Biochemist: The surface this minibinder covers on PaaI, a bacterial hydroxyphenylacetyl-CoA thioesterase, combines a hydrophobic patch of helix and strand with a polar loop and stretches near both ends of the chain.

The target sequence is: MYEADACSRALGIELVEVRPGYARLQMNIRPDFLNGHAICHGGLIFTLADSAFAFACNSYNVSTVAAGCTIEFLRPVQVDDRLTAEAVEQTMSGRTGIYDIRVTNRANETVAMFRGKSAQIKGTVIPV

The starting binder, 94 residues long, is: SSEEETEEFLNEMMKSYYRQARAAMREYRKNPGDEDIMMQIQNIISFMYRIGAFSKQRPKMRKVLERINRKYEAVLNGDDDDDDDDDDVDALFN

Backbone model:
Amino acid sequence: MYEADACSRALGIELVEVRPGYARLQMNIRPDFLNGHAICHGGLIFTLADSAFAFACNSYNVSTVAAGCTIEFLRPVQVDDRLTAEAVEQTMSGRTGIYDIRVTNRANETVAMFRGKSAQIKGTVIPV
Amino acid sequence: SSEEETEEFLNEMMKSYYRQARAAMREYRKNPGDEDIMMQIQNIISFMYRIGAFSKQRPKMRKVLERINRKYEAVLNGDDDDDDDDDDVDALFN
Repeated sequence: MYEADACSRALGIELVEVRPGYARLQMNIRPDFLNGHAICHGGLIFTLADSAFAFACNSYNVSTVAAGCTIEFLRPVQVDDRLTAEAVEQTMSGRTGIYDIRVTNRANETVAMFRGKSAQIKGTVIPV
Repeated sequence: SSEEETEEFLNEMMKSYYRQARAAMREYRKNPGDEDIMMQIQNIISFMYRIGAFSKQRPKMRKVLERINRKYEAVLNGDDDDDDDDDDVDALFN
């Protein structure tokens, strides 16, 4: 059985911290991450933010799945930058969680905002 | 120290999800073919693989993942499995 998240390992995404309702991850931007305009592909920024979301919403030891998300790209990301994704729980209403993930560069400028909606799975039945 | 705290948190998450996956597998054996229970098993195991990918304790995480995958395959095939390993999951993280 191979590791299911080989993409995150190949991208060099690192878990810096996880605790209840919170996660912080980092990724260094390599030249092979750039698009034809010499800025980082948005999908890689998404992958970093989504990884932070997954750890934050699963940090309560209750199996939790993504129910939806949005991302806003606010600033281009250049080669040799380091991105930090910080996931913070905003609210939990029943089994539904809302998490905000702020992605910042080395200069602590926000390059993307990601909002994730999570659904906790309780017992042996997956809620819809 | 922060790295050590993060790895310890990952260990506790992995142990918790291992036990949750095994509990769901026991429920599936009582209700063979229940697609909701199977999806729950698969979701738990999927996140266990993500923990293993981000942990710096890769040999230990690989052993846990190999064990849970072996249990999962037994469920898929309708084979009996041995519950002895469930009590020993803590030993993998000693």

How do they meet?

Structural biologist: Binder helix 1 runs from target L15 and V18 to the loop around N61, while helix 2 crosses target A54 and F55. All structures and binding effects here are inferred by computation, not observed.

Biochemist: What happens with Y49R and A91D in the binder?

Structural biologist: Y49, in helix 2, rests on target M1 and A4; A91, in a loop, has no lasting contact. The design scores above the start and becomes the parent, the best so far, on which new designs build. R49 keeps A4 and adds a backbone-to-backbone hydrogen bond with target D5, possibly the source of the gain, though neither substitution is tested alone.

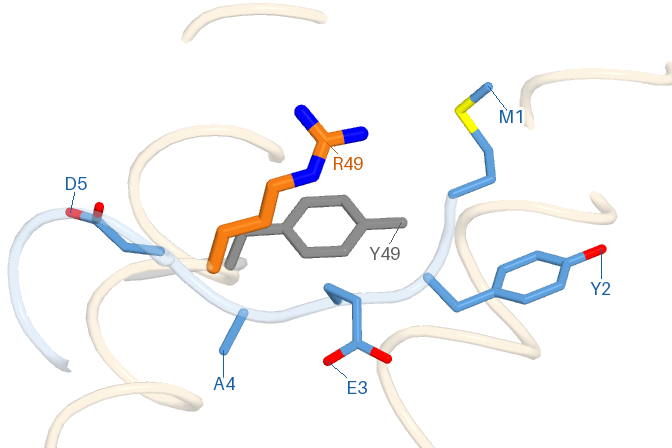
Y49R beside target M1 through D5, with the old side chain gray, the new one orange and target residues blue. In every panel, a dashed line is a polar contact in that particular model; the text follows the consensus of the predictions, so the two can differ.

Biochemist: What about S16T, F47M and E73K?

Structural biologist: S16 touches target N61, F47 covers A54, F55 and N58, and E73, in helix 3, grazes M1. The combination is expected to hurt. T16 keeps its contact and K73 has no steady one, while M47 loses A54, suggesting that a flexible chain covers this patch less well than a ring.

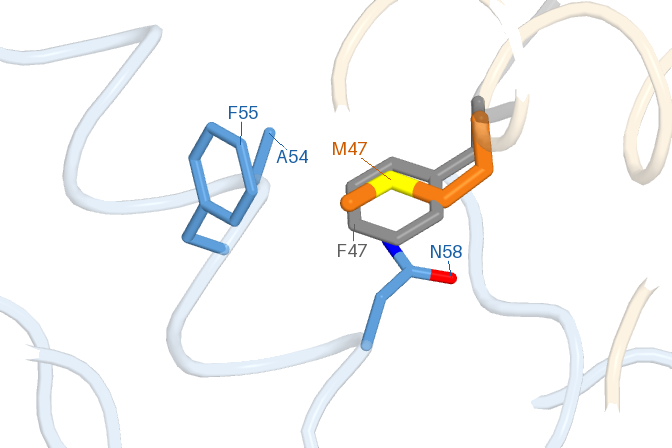
F47M with target A54, F55 and N58.

Biochemist: And F9Q with Y17H, in helix 1?

Structural biologist: F9 lies against target V18, R19, P20 and S59; Y17 hydrogen-bonds to N58 and V62. The pair is predicted to be tolerated, and the parent stays. H17 retains a bond to N58, and Q9 gains one to the S59 backbone, perhaps offsetting lost packing.

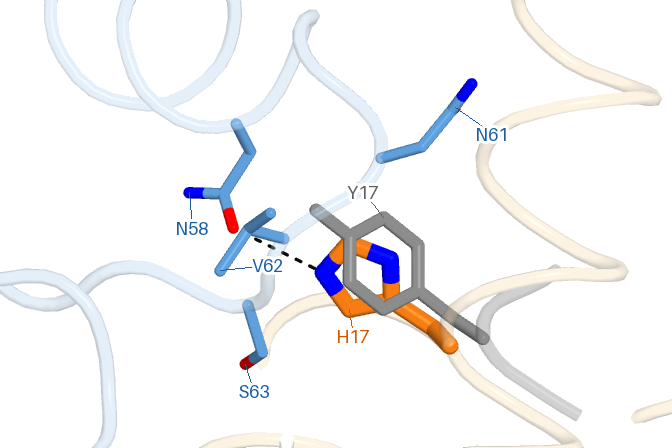
Y17H with target N58, N61, V62 and S63.

Biochemist: How do F9M, L10K and E27N fare?

Structural biologist: Beside F9, L10 nestles against target L15, V18 and F55; E27 has no steady partner. This is expected to be a much weaker binder. M9 loses target R19 and P20, and K10 keeps only L15. Lysine's charge probably suits this greasy patch poorly.

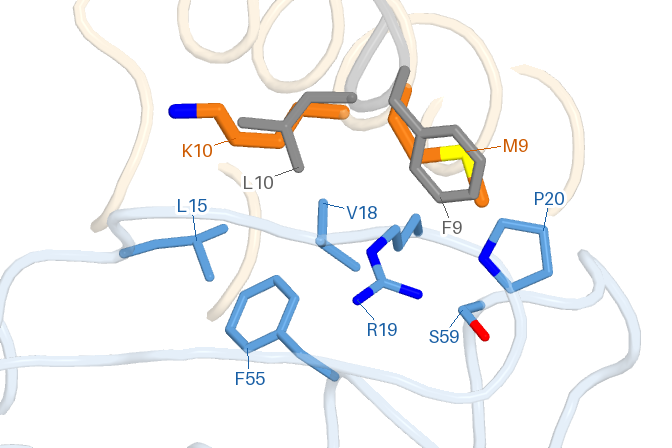
F9M and L10K with target L15, V18, R19, P20, F55 and S59.

Biochemist: What of F47L, F54D and E73R?

Structural biologist: F54 sits among target I13, L15, L25 and F55, F47 covers the target helix, and E73 is peripheral. The design scores below the parent. D54 hydrogen-bonds to target S8 but loses L25, and L47 holds only N58. Burying a carboxylate among hydrophobic residues is a likely cost.

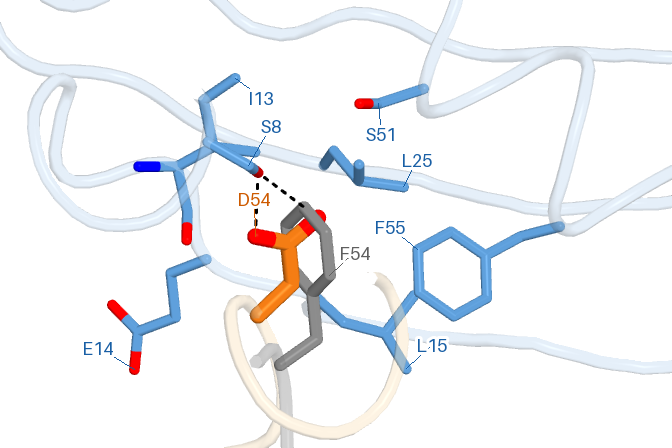
F54D with target S8, I13, L15, L25 and F55.

Biochemist: Suppose the substitutions are L10N, R50L and E73H?

Structural biologist: R50 forms a salt bridge with target D50 and a hydrogen bond with S51; L10 occupies the hydrophobic patch, and E73 skims target M1. These changes are predicted to diminish binding sharply. The binder docks differently, with L50 on target M1 and F55 and N10 hardly engaged, plausibly because two anchors go at once.

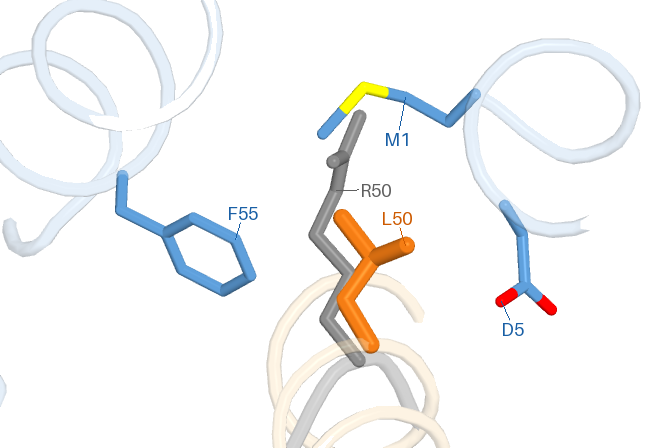
R50L with target M1, D5 and F55, the old binder overlaid on the new pose.

Biochemist: And F9Y, Q40I and E73D?

Structural biologist: F9 sits by target P20, Q40 touches I121, and E73 brushes M1. This is expected to be a weaker binder. Yet Y9 bonds to the target's S59 backbone and I40 adds V125 and I126. Binder M13 loses S59, but the contacts offer no clear explanation.

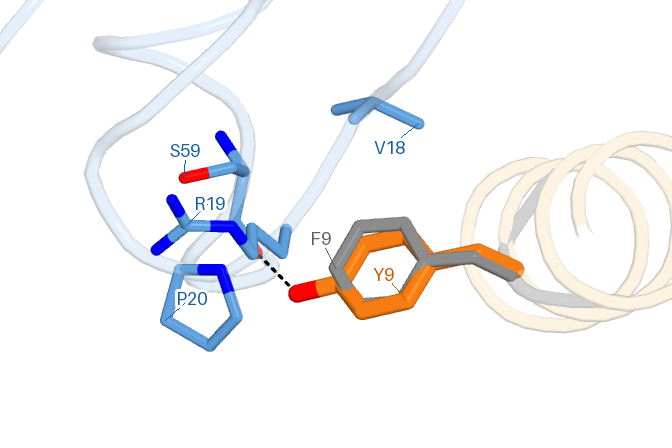
F9Y with target V18, R19, P20 and S59.

Biochemist: What do Q40R, F47L and R50K do to helix 2?

Structural biologist: The originals engage target I121, F55 and D50, respectively, among others. The design scores level with the parent and is not kept. K50 loses the salt bridge and L47 loses target A54 and F55, but R40 bonds to the target's K122 backbone, which may compensate.

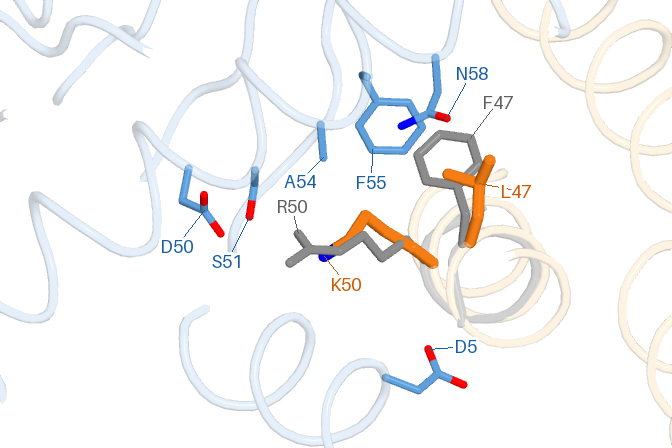
R50K and F47L with target D50, S51, A54, F55 and N58.

Biochemist: How about E12Y, A24L and F54L?

Structural biologist: E12 and A24, in helix 1, lack steady contacts; F54 fills the hydrophobic site around target L25. The set is predicted to boost binding, and this design becomes the parent. L54 retains target I13, L15, L25 and F55, L24 reaches I126, and Y12 grazes N61. Extending nonpolar coverage while keeping that site filled may explain it, but the credit is shared.

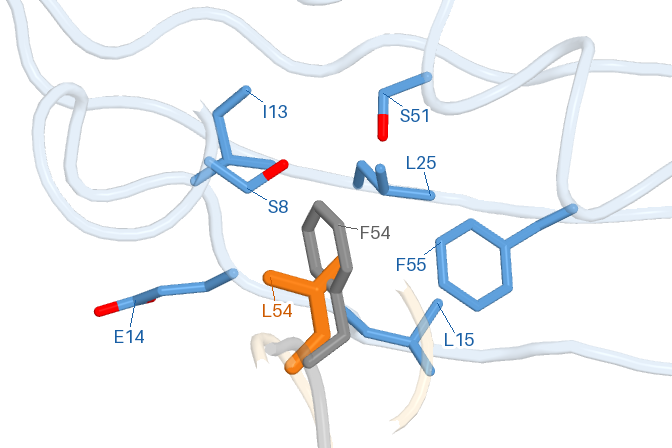
F54L with target I13, L15, L25 and F55.

Biochemist: What follows from T6V, R49L and L54F?

Structural biologist: T6 touches target L15 and E17, R49 holds A4 and D5, and L54 occupies the hydrophobic site. Together they are expected to hurt. F54 regains target S8, but V6 loses E17 and L49 loses the D5 bond, so the reversion need not be the cause.

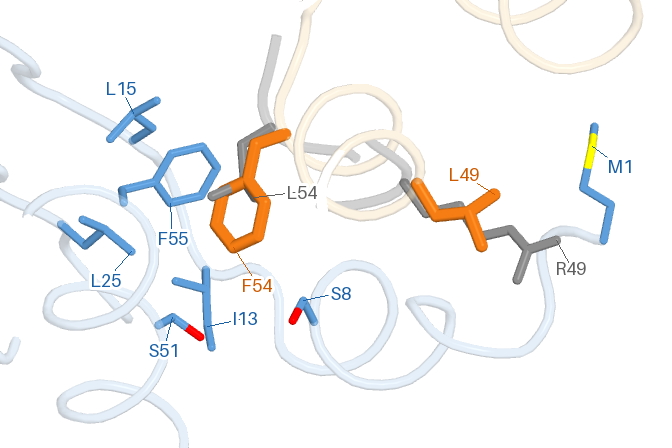
L54F and R49L with target M1, S8, I13, L15, L25 and F55.

Biochemist: And E27I, F47Y and R49K?

Structural biologist: E27 has no regular partner, F47 meets target F55 and N58, and R49 lies along A4 and D5. The design scores far below the parent. Y47 keeps both contacts, and K49 shifts to target Y2 while preserving the backbone bond. Binder G52 loses its bond to target R9, but such modest changes hardly explain the drop.

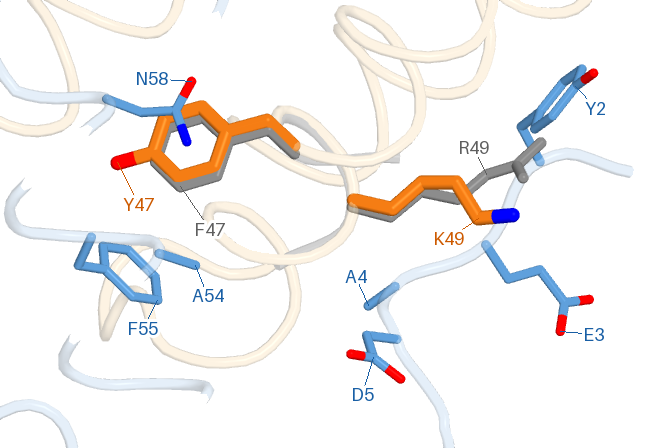
R49K and F47Y with target Y2, A4, D5, F55 and N58.

Biochemist: What about L10Y, Y17R and L65I?

Structural biologist: L10 contacts target L15 and V18, Y17 bonds to the N58 and V62 backbones, and L65, in helix 3, touches A4. The trio is predicted to be very damaging. The binder cannot be placed reliably, so crowding at position 10 is only a guess.

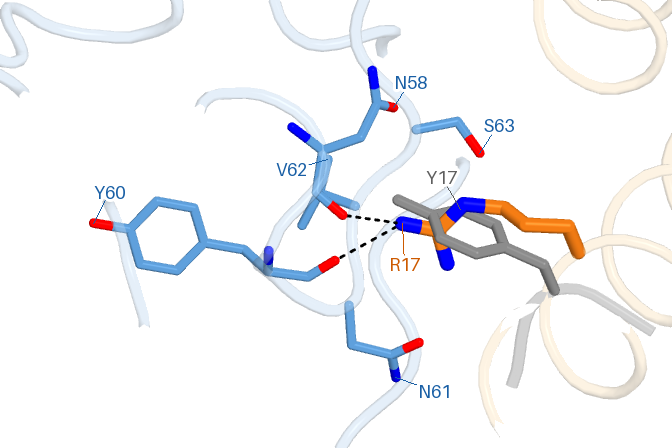
Y17R with target N58, N61, V62 and S63.

Biochemist: And L10I with A53P?

Structural biologist: L10 leans on target L15 and V18, and A53 on D5. This is expected to be a far weaker binder. No dependable arrangement emerges; proline may distort helix 2, and isoleucine's branching may fit poorly.

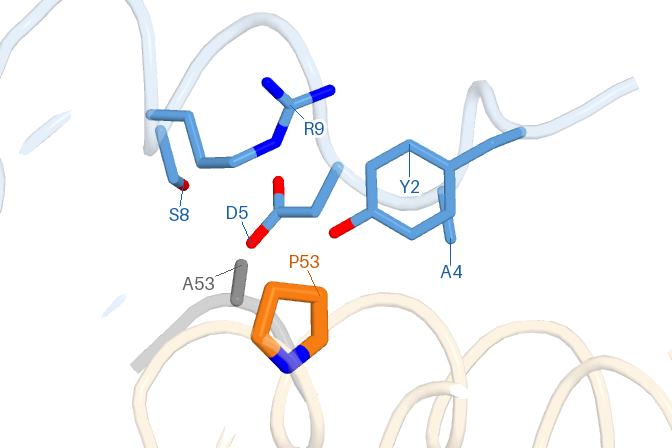
A53P with target A4, D5, S8 and R9.

Biochemist: How do I37V and N69D compare?

Structural biologist: I37 makes no lasting contact, while N69, in helix 3, touches target M1 and Y2. The design scores about even with the parent, which stays. D69 only skims those residues, suggesting that this edge contributes little.

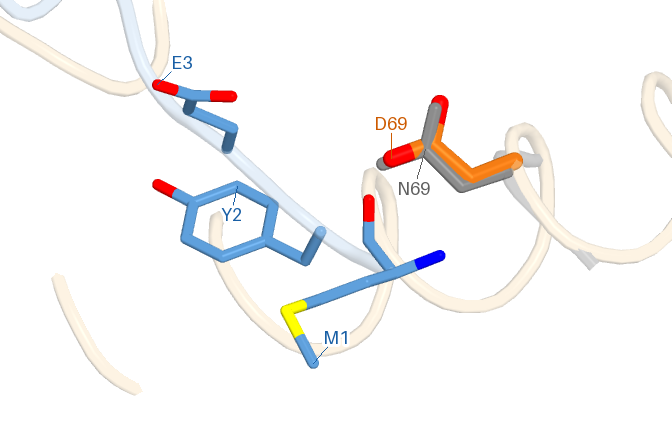
N69D with target M1, Y2 and E3.

Biochemist: What comes of R49F and I51F?

Structural biologist: R49 holds target A4 and D5, and I51 just reaches F55. The pair is predicted to diminish binding greatly. The new contacts are too uncertain to read, but two bulky rings may disturb how helix 2 seats.

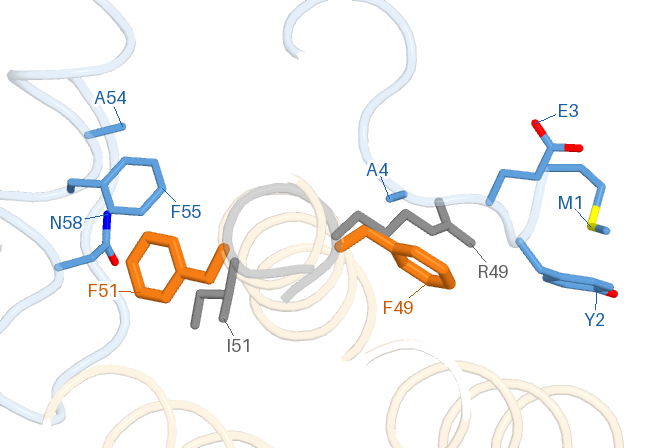
R49F and I51F with target M1 through A4, A54, F55 and N58.

Biochemist: And G52A with R58P?

Structural biologist: G52's backbone bonds to target R9, and R58, in helix 3, puts its positive charge against that same arginine. Together they are predicted to be tolerated, without replacing the parent. A52 meets target A4 and P58 disengages; relief from repulsion may balance the lost bond.

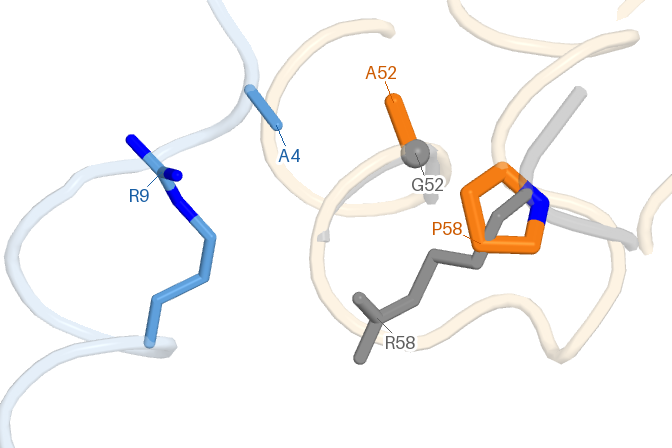
G52A and R58P with target A4 and R9.

Biochemist: What about T6A and Y17L?

Structural biologist: T6 rests on target L15 and E17, and Y17 lies along N61, V62 and S63. These substitutions are expected to hurt badly. A6 scarcely reaches the target and L17 has no steady contact, probably because leucine lacks tyrosine's reach and hydrogen-bonding hydroxyl.

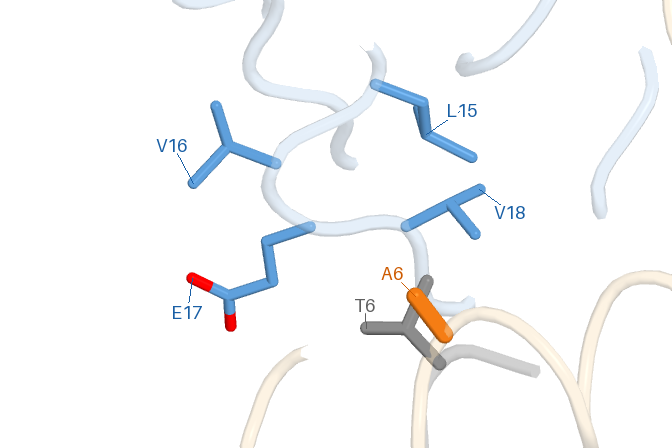
T6A with target L15 through V18.

Biochemist: How do L10K, M13Y and Y17Q fare?

Structural biologist: The originals line one face of helix 1, with L10 on target L15, M13 on V18 and S59, and Y17 on the polar loop. The design scores far below the parent. Its placement is unresolved, though added charge and bulk plausibly spoil that face.

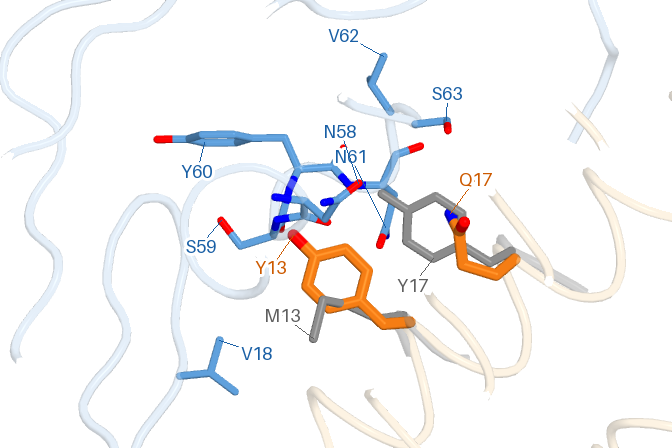
M13Y and Y17Q, overlaid on the parent's pose, with target V18 and N58 through S63.

Biochemist: And E66G with N69I?

Structural biologist: In helix 3, E66 has no stable contact and N69 meets target M1 and Y2. The pair is predicted to leave binding about unchanged and is not kept. I69 retains only Y2, again suggesting a permissive edge.

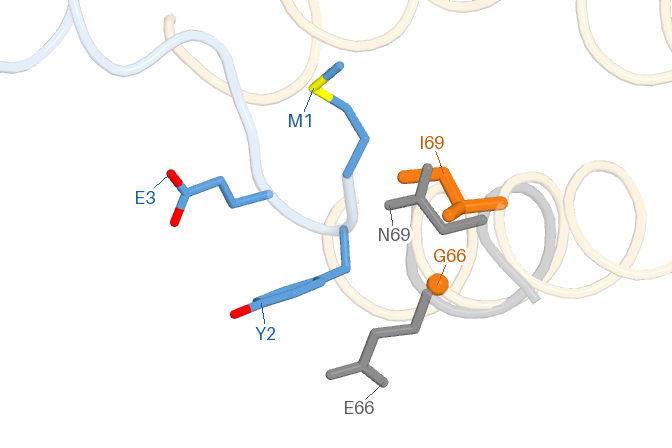
N69I and E66G with target M1, Y2 and E3.

Biochemist: Which design is best overall?

Structural biologist: The one carrying E12Y, A24L, Y49R, F54L and A91D. It is expected to be a much stronger binder than the start, and its interface is modelled with confidence.

Its sequence is: SSEEETEEFLNYMMKSYYRQARALMREYRKNPGDEDIMMQIQNIISFMRRIGALSKQRPKMRKVLERINRKYEAVLNGDDDDDDDDDDVDDLFN

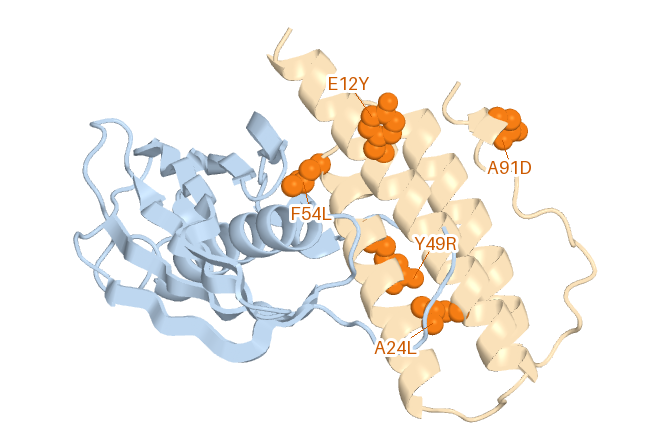
The final complex, with the target pale blue, the binder pale orange and the substituted side chains as orange spheres.

Biochemist: So what does this target want from a binder?

Structural biologist: Substitutions come in groups here, so individual preferences are inferences. The predictions favor nonpolar binder side chains over target L15, V18 and F55, supplied by F9, L10, M13, F47 and L54, with L24 reaching target I126. They also favor hydrogen bonding from binder position 17 near target N58, arginine at 49 beside target D5, and a positive charge at 50 near target D50. Binder positions 58 and 69 appear forgiving. The predictions argue against replacing L10, placing aspartate at 54, using hydrophobic residues at 49 or 50, or putting proline at 53.